Nanobody Recognition of the Regulatory-Serine Helix of HPr

A serine at the start of a short helix gives this site its character: it is polar, yet the residues beside it are largely greasy. The protein is the phosphocarrier HPr from Mycoplasmatota, a member of the family that relays phosphate during bacterial sugar uptake.

Target sequence: MKQHRFVISSKEGLHARPAAKLSQLASTYQDRIDIIYEDCQMTLKSIIGVMSLGIPEGAEFYIQVEGRNEDEMISRVQNLLLEEGLIE

The serine is S46. After it come I47, I48, M51, S52 and L53 on the helix, with C40, M42 and T43 on a neighbouring strand. Charge lies at the edges, in D39 on one side and R32 and K45 on the other. The binder is a nanobody, and both chains are numbered sequentially from the first residue shown.

Starting nanobody: QVQLQESGGGLVQAGGSLRLSCAASGSLPSDAVMGWYRQAPGKEREQVAGIQGDGRTVYADSVKGRFTISRDNDTVYLQMNSLKPEDTAVYYCAALEILRPSGYDYNEYWGQGTQVTVSS

A model of the two together, with the target as the first chain:
């Protein structure tokens, strides 16, 4: 199990377009991958779950991976968040 | 297994109100995530509102202060006030059920949609 902390720098927060890309990436992972915001833990694979969190600008959240190739999957998530301008 | 059915759509004048309902044909867990999404012709589907199992809500900026999501057991509602022509879209109910004990299996359910048309 690996958990990695991220902080949203985008003024729009974790909005629909990057949320869709993130859930699409997560759906390629065969094992468990979750997003954690405050006291709520959701599968990262579902845009319904991700959007329901309403993660705003400046908020911290965690990605938790439990399975095979955990470090690679965290790296893929980090690269996507950078490419989308959600983190620095 | 679970089916979602929207109702309450229709034609309404700008400034008017509508109340959408979405009923599940089966039982959903109390921690299921539910929400409303909409899609206008030629546009991407967008989230309108969401409600978590603990009652926490989120709204799109374009509807804040005008729309209210609520949930009563397996039924979710969307109260739409001060409607504008740009609210014209097909509105979809959605639900997320996370399966236990693993937590990485899940079911997504989508309704068939209900048309909302706001005339100017």

In its modelled complex, the binder's third loop (CDR3) covered the target's S46 and I48 with L96 and E108, while Y104 lay on R32 and Y106 on T43, K45 and S46. From the first two loops, V33 met M42, Q52 hydrogen-bonded to the backbone of S52, R56 formed salt bridges with E38 and D39, and V58 rested on S52 and G54. Structures and outcomes alike are computed: models built the interfaces, and the effects on binding were predicted from them, not measured.

1. The first round paired V58T in CDR2 with I98K in CDR3. The modelled interface deteriorated, so the starting design remained the best design so far. V58 had rested against the target's S52 and G54; T58 made only glancing contact there. K98 exchanged a marginal touch on M42 for one on Q41. A likely reason is that threonine, being more polar than valine, gave up some greasy contact, though the lysine may have contributed.

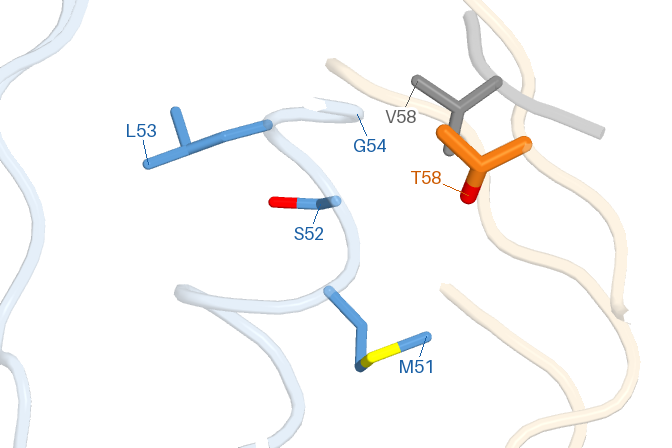
Close-up of V58T beside the target's M51, S52, L53 and G54, with the old side chain gray, the new one orange and the target's residues blue. The close-ups each come from a single predicted structure, whose polar contacts are dashed; the discussion ignores those that don't recur across predictions.

2. Next came A95Y and G103L, both in CDR3. Again the modelled interface deteriorated, and neither substitution was kept. Y95 brushed the target's I48 no more firmly than A95 had, and position 103 had no steady contact before or after. Elsewhere, the binder's V33 lost its hold on M42. The added bulk perhaps disturbed the loop without earning new contact, but the two changes cannot be separated.

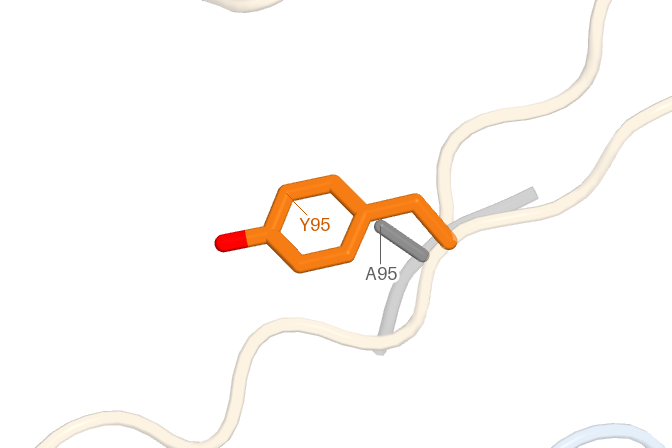
Close-up of A95Y, with no target residue near enough to be drawn.

3. This round combined R56Q in CDR2 with L96V in CDR3. The modelled interface deteriorated badly, and the complex could no longer be placed with confidence. The starting design stayed in front. R56 had bridged to the target's E38 and D39, and L96 had covered S46 and I48. Glutamine carries no charge to pair with those acids, and valine is shorter than leucine; either loss, or both, may have mattered.

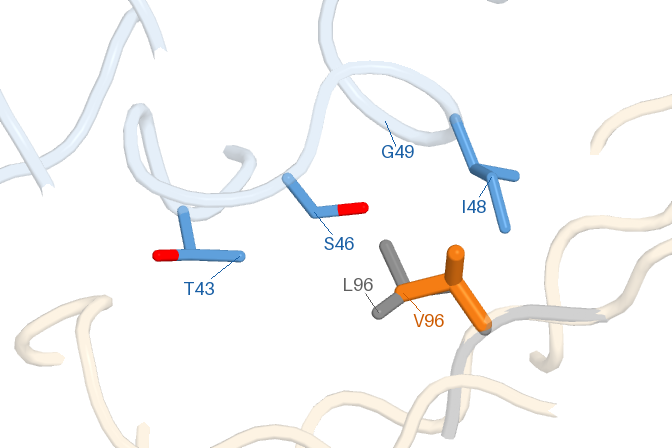
Close-up of L96V laid onto the earlier design's pose, near the target's T43, S46, I48 and G49.

4. V33I in CDR1 was tried with Y106L in CDR3. The result was a large deterioration of the modelled interface, with no trustworthy placement, and the best design so far was unchanged. V33 had sat on the target's M42, and Y106 on T43, K45 and S46. Leucine lacks tyrosine's ring and hydroxyl, which may have cost contact beside those partly polar residues; the effect of the extra carbon at position 33 is unclear.

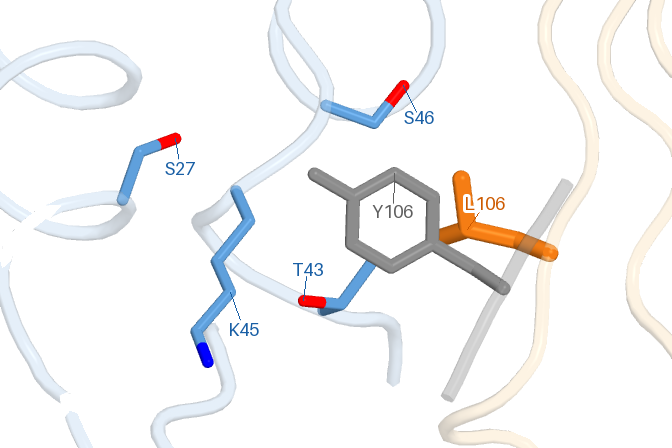
Close-up of Y106L near the target's S27, T43, K45 and S46.

5. The substitutions here were R56V in CDR2 and Y104I in CDR3. The modelled interface deteriorated sharply and its pose became unreliable, so both were dropped. R56 had been bridged to the target's E38 and D39, while Y104 had lain against R32. Valine cannot answer an acid's charge, and isoleucine has no aromatic face to offer an arginine. These are plausible causes, but the round does not apportion them.

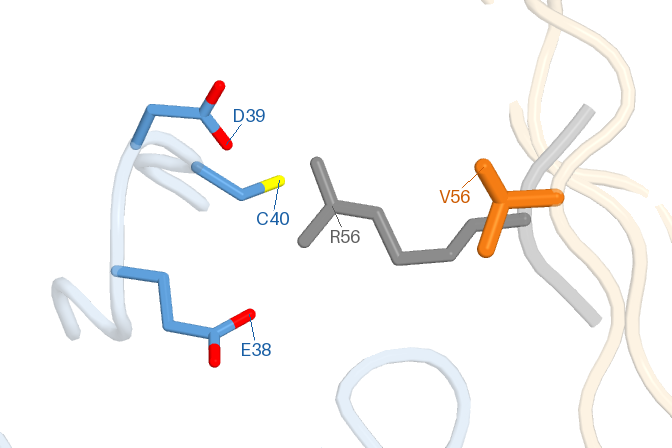
Close-up of R56V laid onto the earlier design's pose, near the target's E38, D39 and C40.

6. Three substitutions went in together: V33I and M34F in CDR1, and Q52R in CDR2. The modelled interface deteriorated by a wide margin, without a dependable pose, and the starting design was retained. V33 had touched the target's M42, Q52 had hydrogen-bonded to the backbone of S52, and M34 had made no steady contact. All three replacements were larger, so crowding is one possible reason; which one was responsible is unknown.

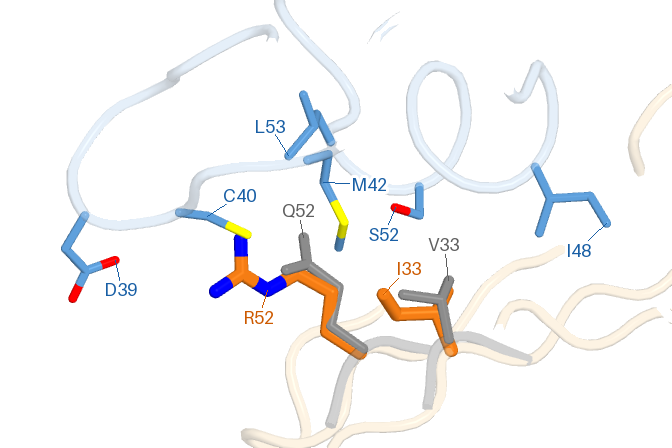
Close-up of Q52R and V33I laid onto the earlier design's pose, near the target's D39, C40, M42, I48, S52 and L53.

7. Two CDR3 positions changed, through L96F and G103K. The modelled interface was much deteriorated, again with no confident placement, and the best design so far stood. L96 had nestled against the target's S46 and I48, whereas G103 had no steady contact. Phenylalanine is also greasy but bulkier than leucine, so it may have fitted less well against the helix. The lysine's share remains open.

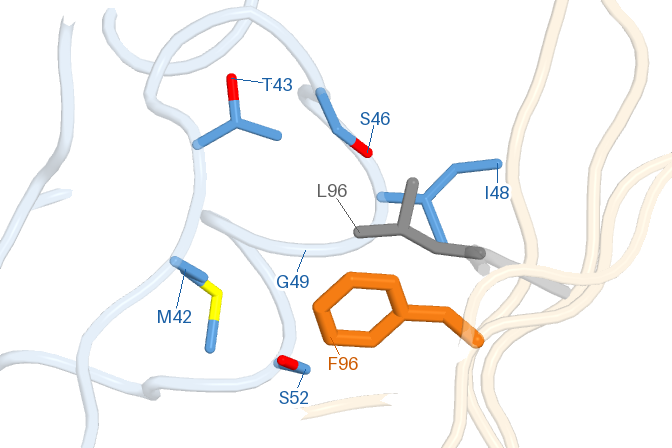
Close-up of L96F near the target's M42, T43, S46, I48, G49 and S52.

8. Q52R in CDR2 returned, this time with L99Y in CDR3. The modelled interface improved, and this pair became the best design so far. Q52 had hydrogen-bonded to the backbone of the target's S52; R52 instead lay along C40 and S52. Position 99 had no steady contact in either design. Arginine's longer side chain probably reached more of the surface, although the tyrosine may have helped indirectly.

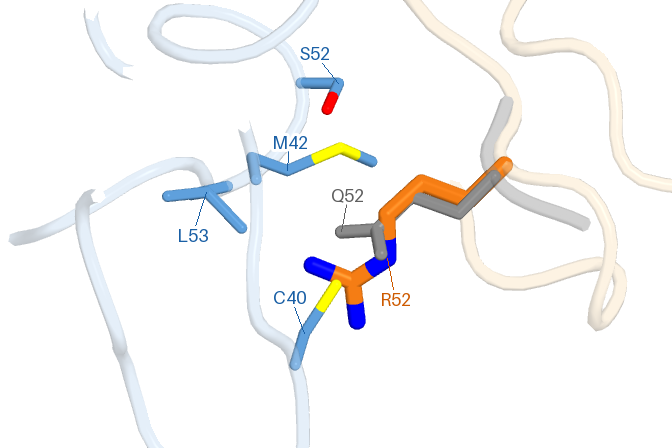
Close-up of Q52R near the target's C40, M42, S52 and L53.

9. Working from that new design, the next round made R52D in CDR2 with G103Y and Y104N in CDR3. The modelled interface deteriorated greatly, its pose no longer credible, and the previous design was kept. R52 had covered the target's C40 and S52, Y104 had lain on R32, and G103 had only grazed R32. Aspartate is shorter than arginine and asparagine is not aromatic, so contact was probably lost at both sites.

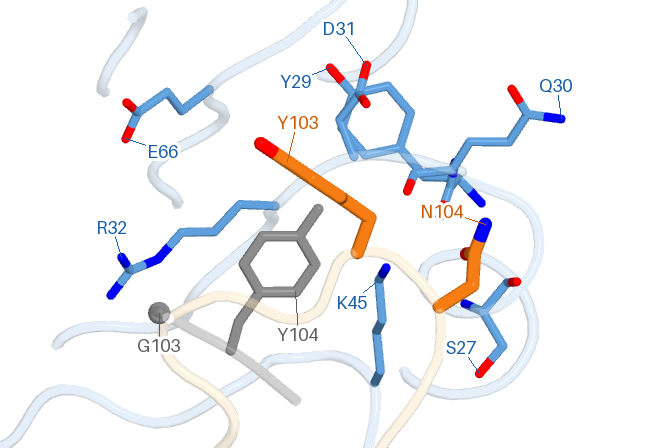
Close-up of Y104N and G103Y laid onto the earlier design's pose, near the target's S27, Y29, Q30, D31, R32, K45 and E66.

10. M34F in CDR1 joined S102R and N107Y in CDR3. The modelled interface improved, and all three substitutions were carried forward in a new best design so far. None of these positions had steady target contact before or after. Nearby, the side chain of Y106 gained a hydrogen bond to the backbone of the target's K45 but lost its packing on T43. That mixed exchange does not account for the gain, which may be indirect.

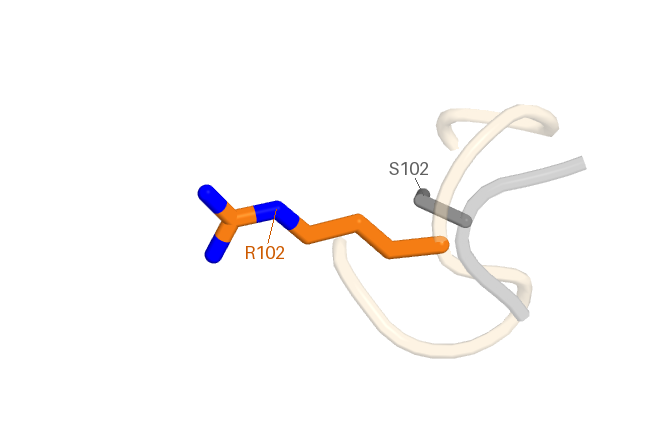
Close-up of S102R, with no target residue near enough to be drawn.

11. Two earlier changes were reversed, with F34M in CDR1 and R52Q in CDR2. The modelled interface deteriorated, and the best design so far was unchanged. Q52 kept the hydrogen bond to the backbone of the target's S52 but lost the packing that R52 had added. Glutamine's shorter reach is a reasonable explanation. The binder's R100 also came close to the target's R32, an unhelpful meeting of like charges, and F34M may have played a part.

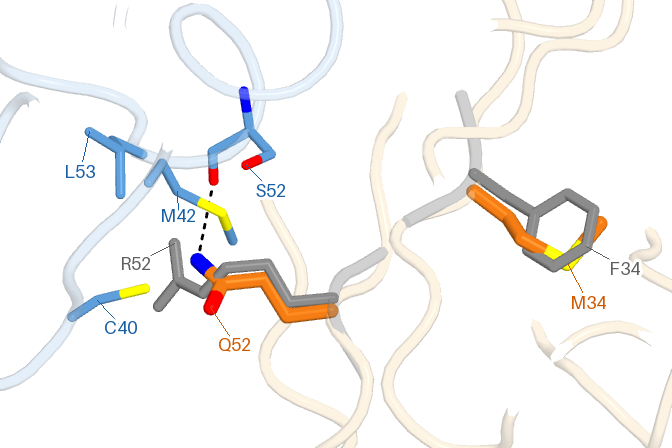
Close-up of R52Q and F34M near the target's C40, M42, S52 and L53.

12. L96N and Y104D both altered CDR3. The modelled interface suffered a large deterioration, no confident pose remained, and neither was kept. L96 had covered the target's S46 and I48; Y104 had rested on R32. Asparagine is a polar replacement beside a greasy isoleucine, which probably counted against it. Aspartate offered R32 an opposite charge but no ring, and that charge did not rescue the pair.

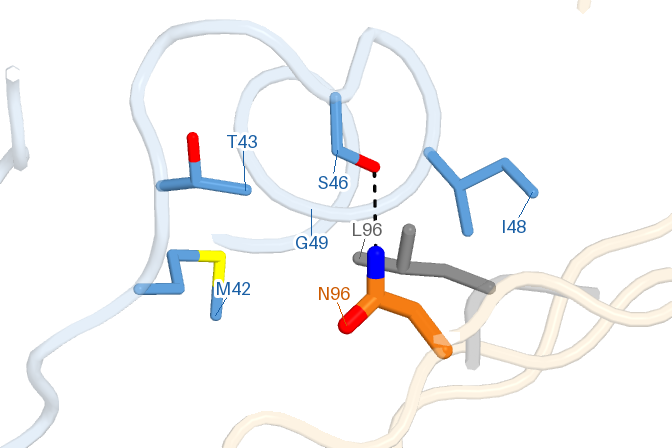
Close-up of L96N near the target's M42, T43, S46, I48 and G49.

13. R56Y in CDR2 was tested with G103A in CDR3. The modelled interface deteriorated, leaving the best design so far in place. R56 had held a salt bridge with the target's D39, while Y56 merely skimmed S52 and L53. A103 lost a faint touch on R32. V33 gained contact with I48, but V58 let go of G54. The missing positive charge beside D39 is the likeliest cause.

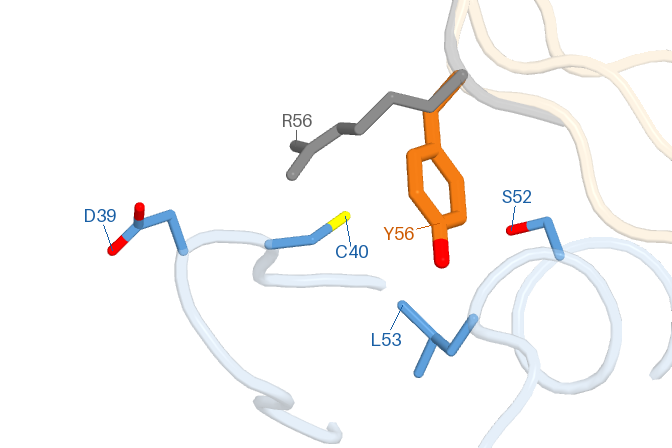
Close-up of R56Y near the target's D39, C40, S52 and L53.

14. V33Y in CDR1 accompanied R52S in CDR2. The modelled interface deteriorated heavily, and both were discarded. V33 had sat on the target's M42, but Y33 turned to S52. R52 had hydrogen-bonded to the backbone of S52 and packed there; S52 of the binder reached nothing steadily. V58 also lost S52 and G54. The larger tyrosine may have displaced its neighbours while the small serine left a gap.

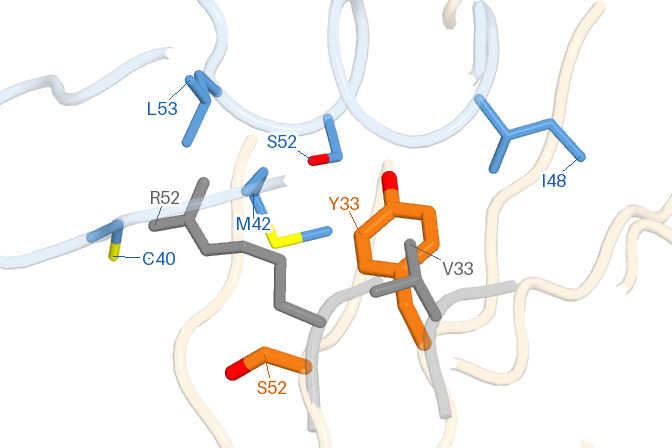
Close-up of V33Y and R52S near the target's C40, M42, I48, S52 and L53.

15. This round brought together R56K and V58H in CDR2 and I98M in CDR3. The modelled interface deteriorated, and the earlier design held its place. K56 lost the salt bridge to the target's D39 despite keeping the positive charge, and H58 held G54 but not S52. M98 gained M42 and T43, and Y106 regained T43. Against that, Q47 and Y106 lost their hydrogen bonds to the backbones of M51 and K45. The lost polar contacts may have outweighed the greasy gains.

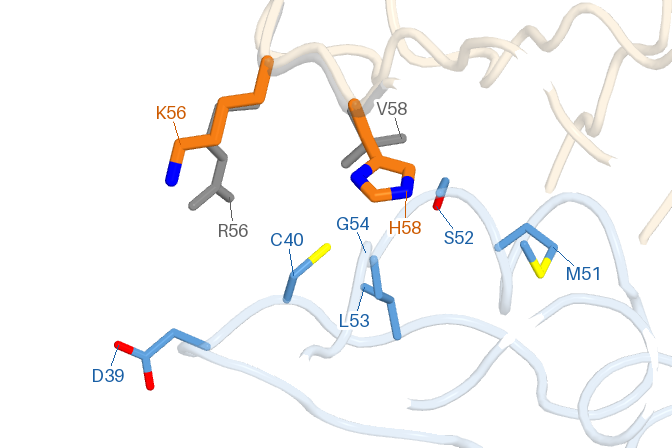
Close-up of V58H and R56K near the target's D39, C40, M51, S52, L53 and G54.

16. R52G and R56Y in CDR2 were combined with Y106L in CDR3. The modelled interface deteriorated severely, with no reliable pose, so nothing was carried forward. R52 had held the target's S52, R56 had bridged to D39, and Y106 had bonded to the backbone of K45 while packing on K45 and S46. Glycine has no side chain, tyrosine no positive charge and leucine no hydroxyl, so three anchors were probably weakened together.

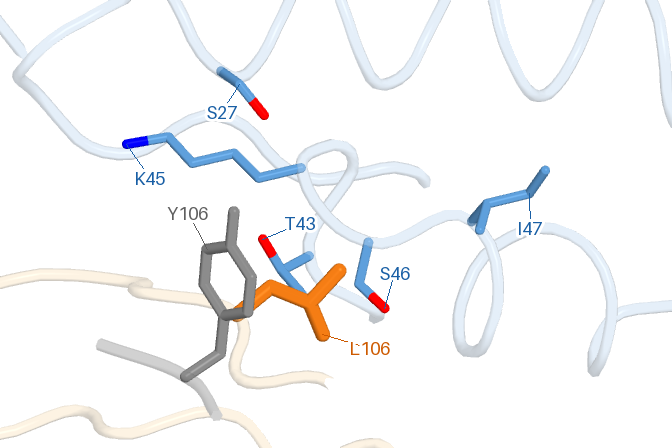
Close-up of Y106L laid onto the earlier design's pose, near the target's S27, T43, K45, S46 and I47.

17. R52L in CDR2 was joined by A94I and Y104Q in CDR3. The modelled interface deteriorated strongly and lost its confident placement; the best design so far remained. R52 had bonded to and packed on the target's S52, A94 had met I48, and Y104 had lain on R32. Leucine cannot hydrogen-bond through its side chain, and glutamine lacks a ring. The bulkier isoleucine may also have crowded I48.

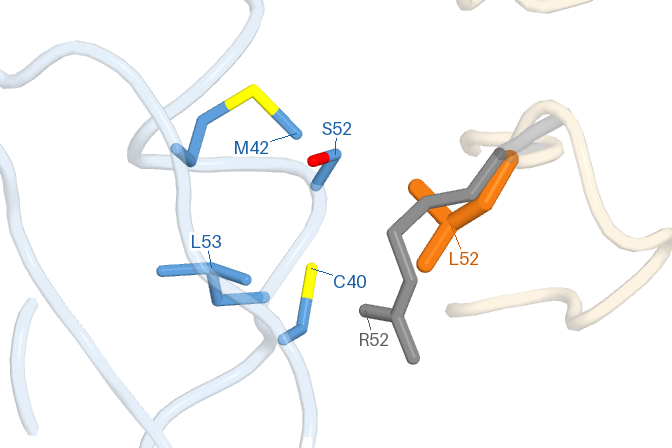
Close-up of R52L laid onto the earlier design's pose, near the target's C40, M42, S52 and L53.

18. R56H in CDR2 was made alongside L96Y and E108L in CDR3. The modelled interface deteriorated drastically, without a believable pose, and all three were rejected. R56 had bridged to the target's D39, L96 had covered S46 and I48, and E108 had hydrogen-bonded to S46 while packing on S46 and I48. Leucine at 108 could not replace that hydrogen bond, one likely loss among several.

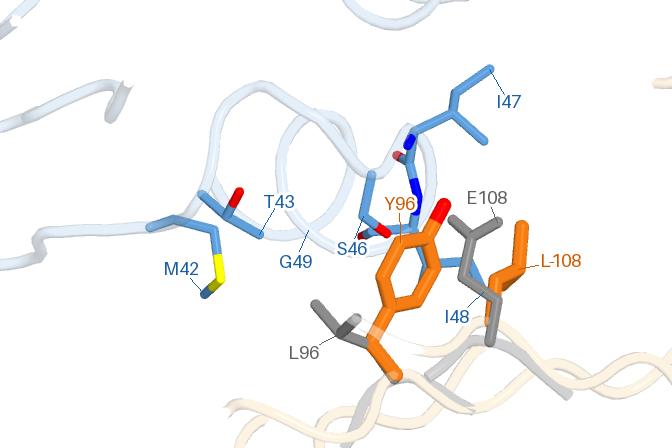
Close-up of L96Y and E108L laid onto the earlier design's pose, near the target's M42, T43, S46, I47, I48 and G49.

The best design overall was therefore the one from round 10, carrying M34F, Q52R, L99Y, S102R and N107Y. Its modelled interface was far improved over the start, though the pose itself was predicted with only moderate confidence.

Final nanobody: QVQLQESGGGLVQAGGSLRLSCAASGSLPSDAVFGWYRQAPGKEREQVAGIRGDGRTVYADSVKGRFTISRDNDTVYLQMNSLKPEDTAVYYCAALEIYRPRGYDYYEYWGQGTQVTVSS

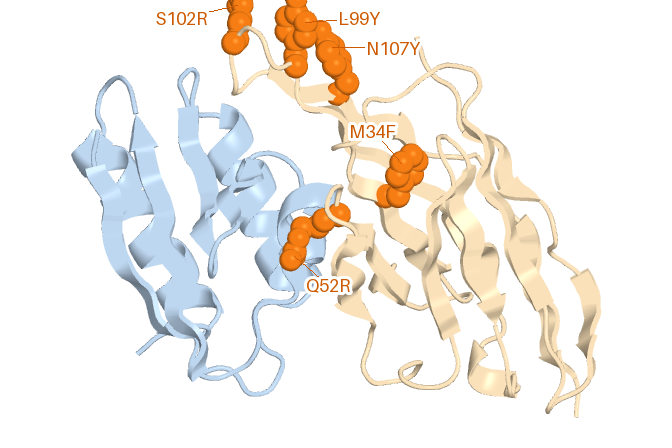
The whole final complex, with the target pale blue, the binder pale orange and the side chains that differ from the start shown as orange spheres.

What this target wants, as far as the predictions show, is a greasy centre with polar and charged contacts around it. At the centre, they favor leucine at binder position 96 against S46 and I48: valine, phenylalanine, asparagine and tyrosine all appeared in badly deteriorated rounds, though always with companions. Valine at 33 and 58 also looks worth keeping, with the same caution.

Around the centre, the predictions favor arginine at 56 facing D39. Glutamine, valine, tyrosine, histidine and even lysine all came with deterioration, so positive charge alone may not suffice. Arginine at 52 appeared in one improved round and one poor one, yet every later replacement of it coincided with deterioration; length together with hydrogen-bonding ability seems to suit S52. Tyrosine is favored at 104, beside R32, and at 106, beside K45 and S46. Glutamate at 108 suits S46, but it was tested only once, in company.

The modelled evidence advises against trimming these contact side chains, removing their charge or rings, or adding bulk near I48. Changes at 34, 99, 102 and 107, away from steady contact, accompanied both improvements, but their separate effects remain unresolved.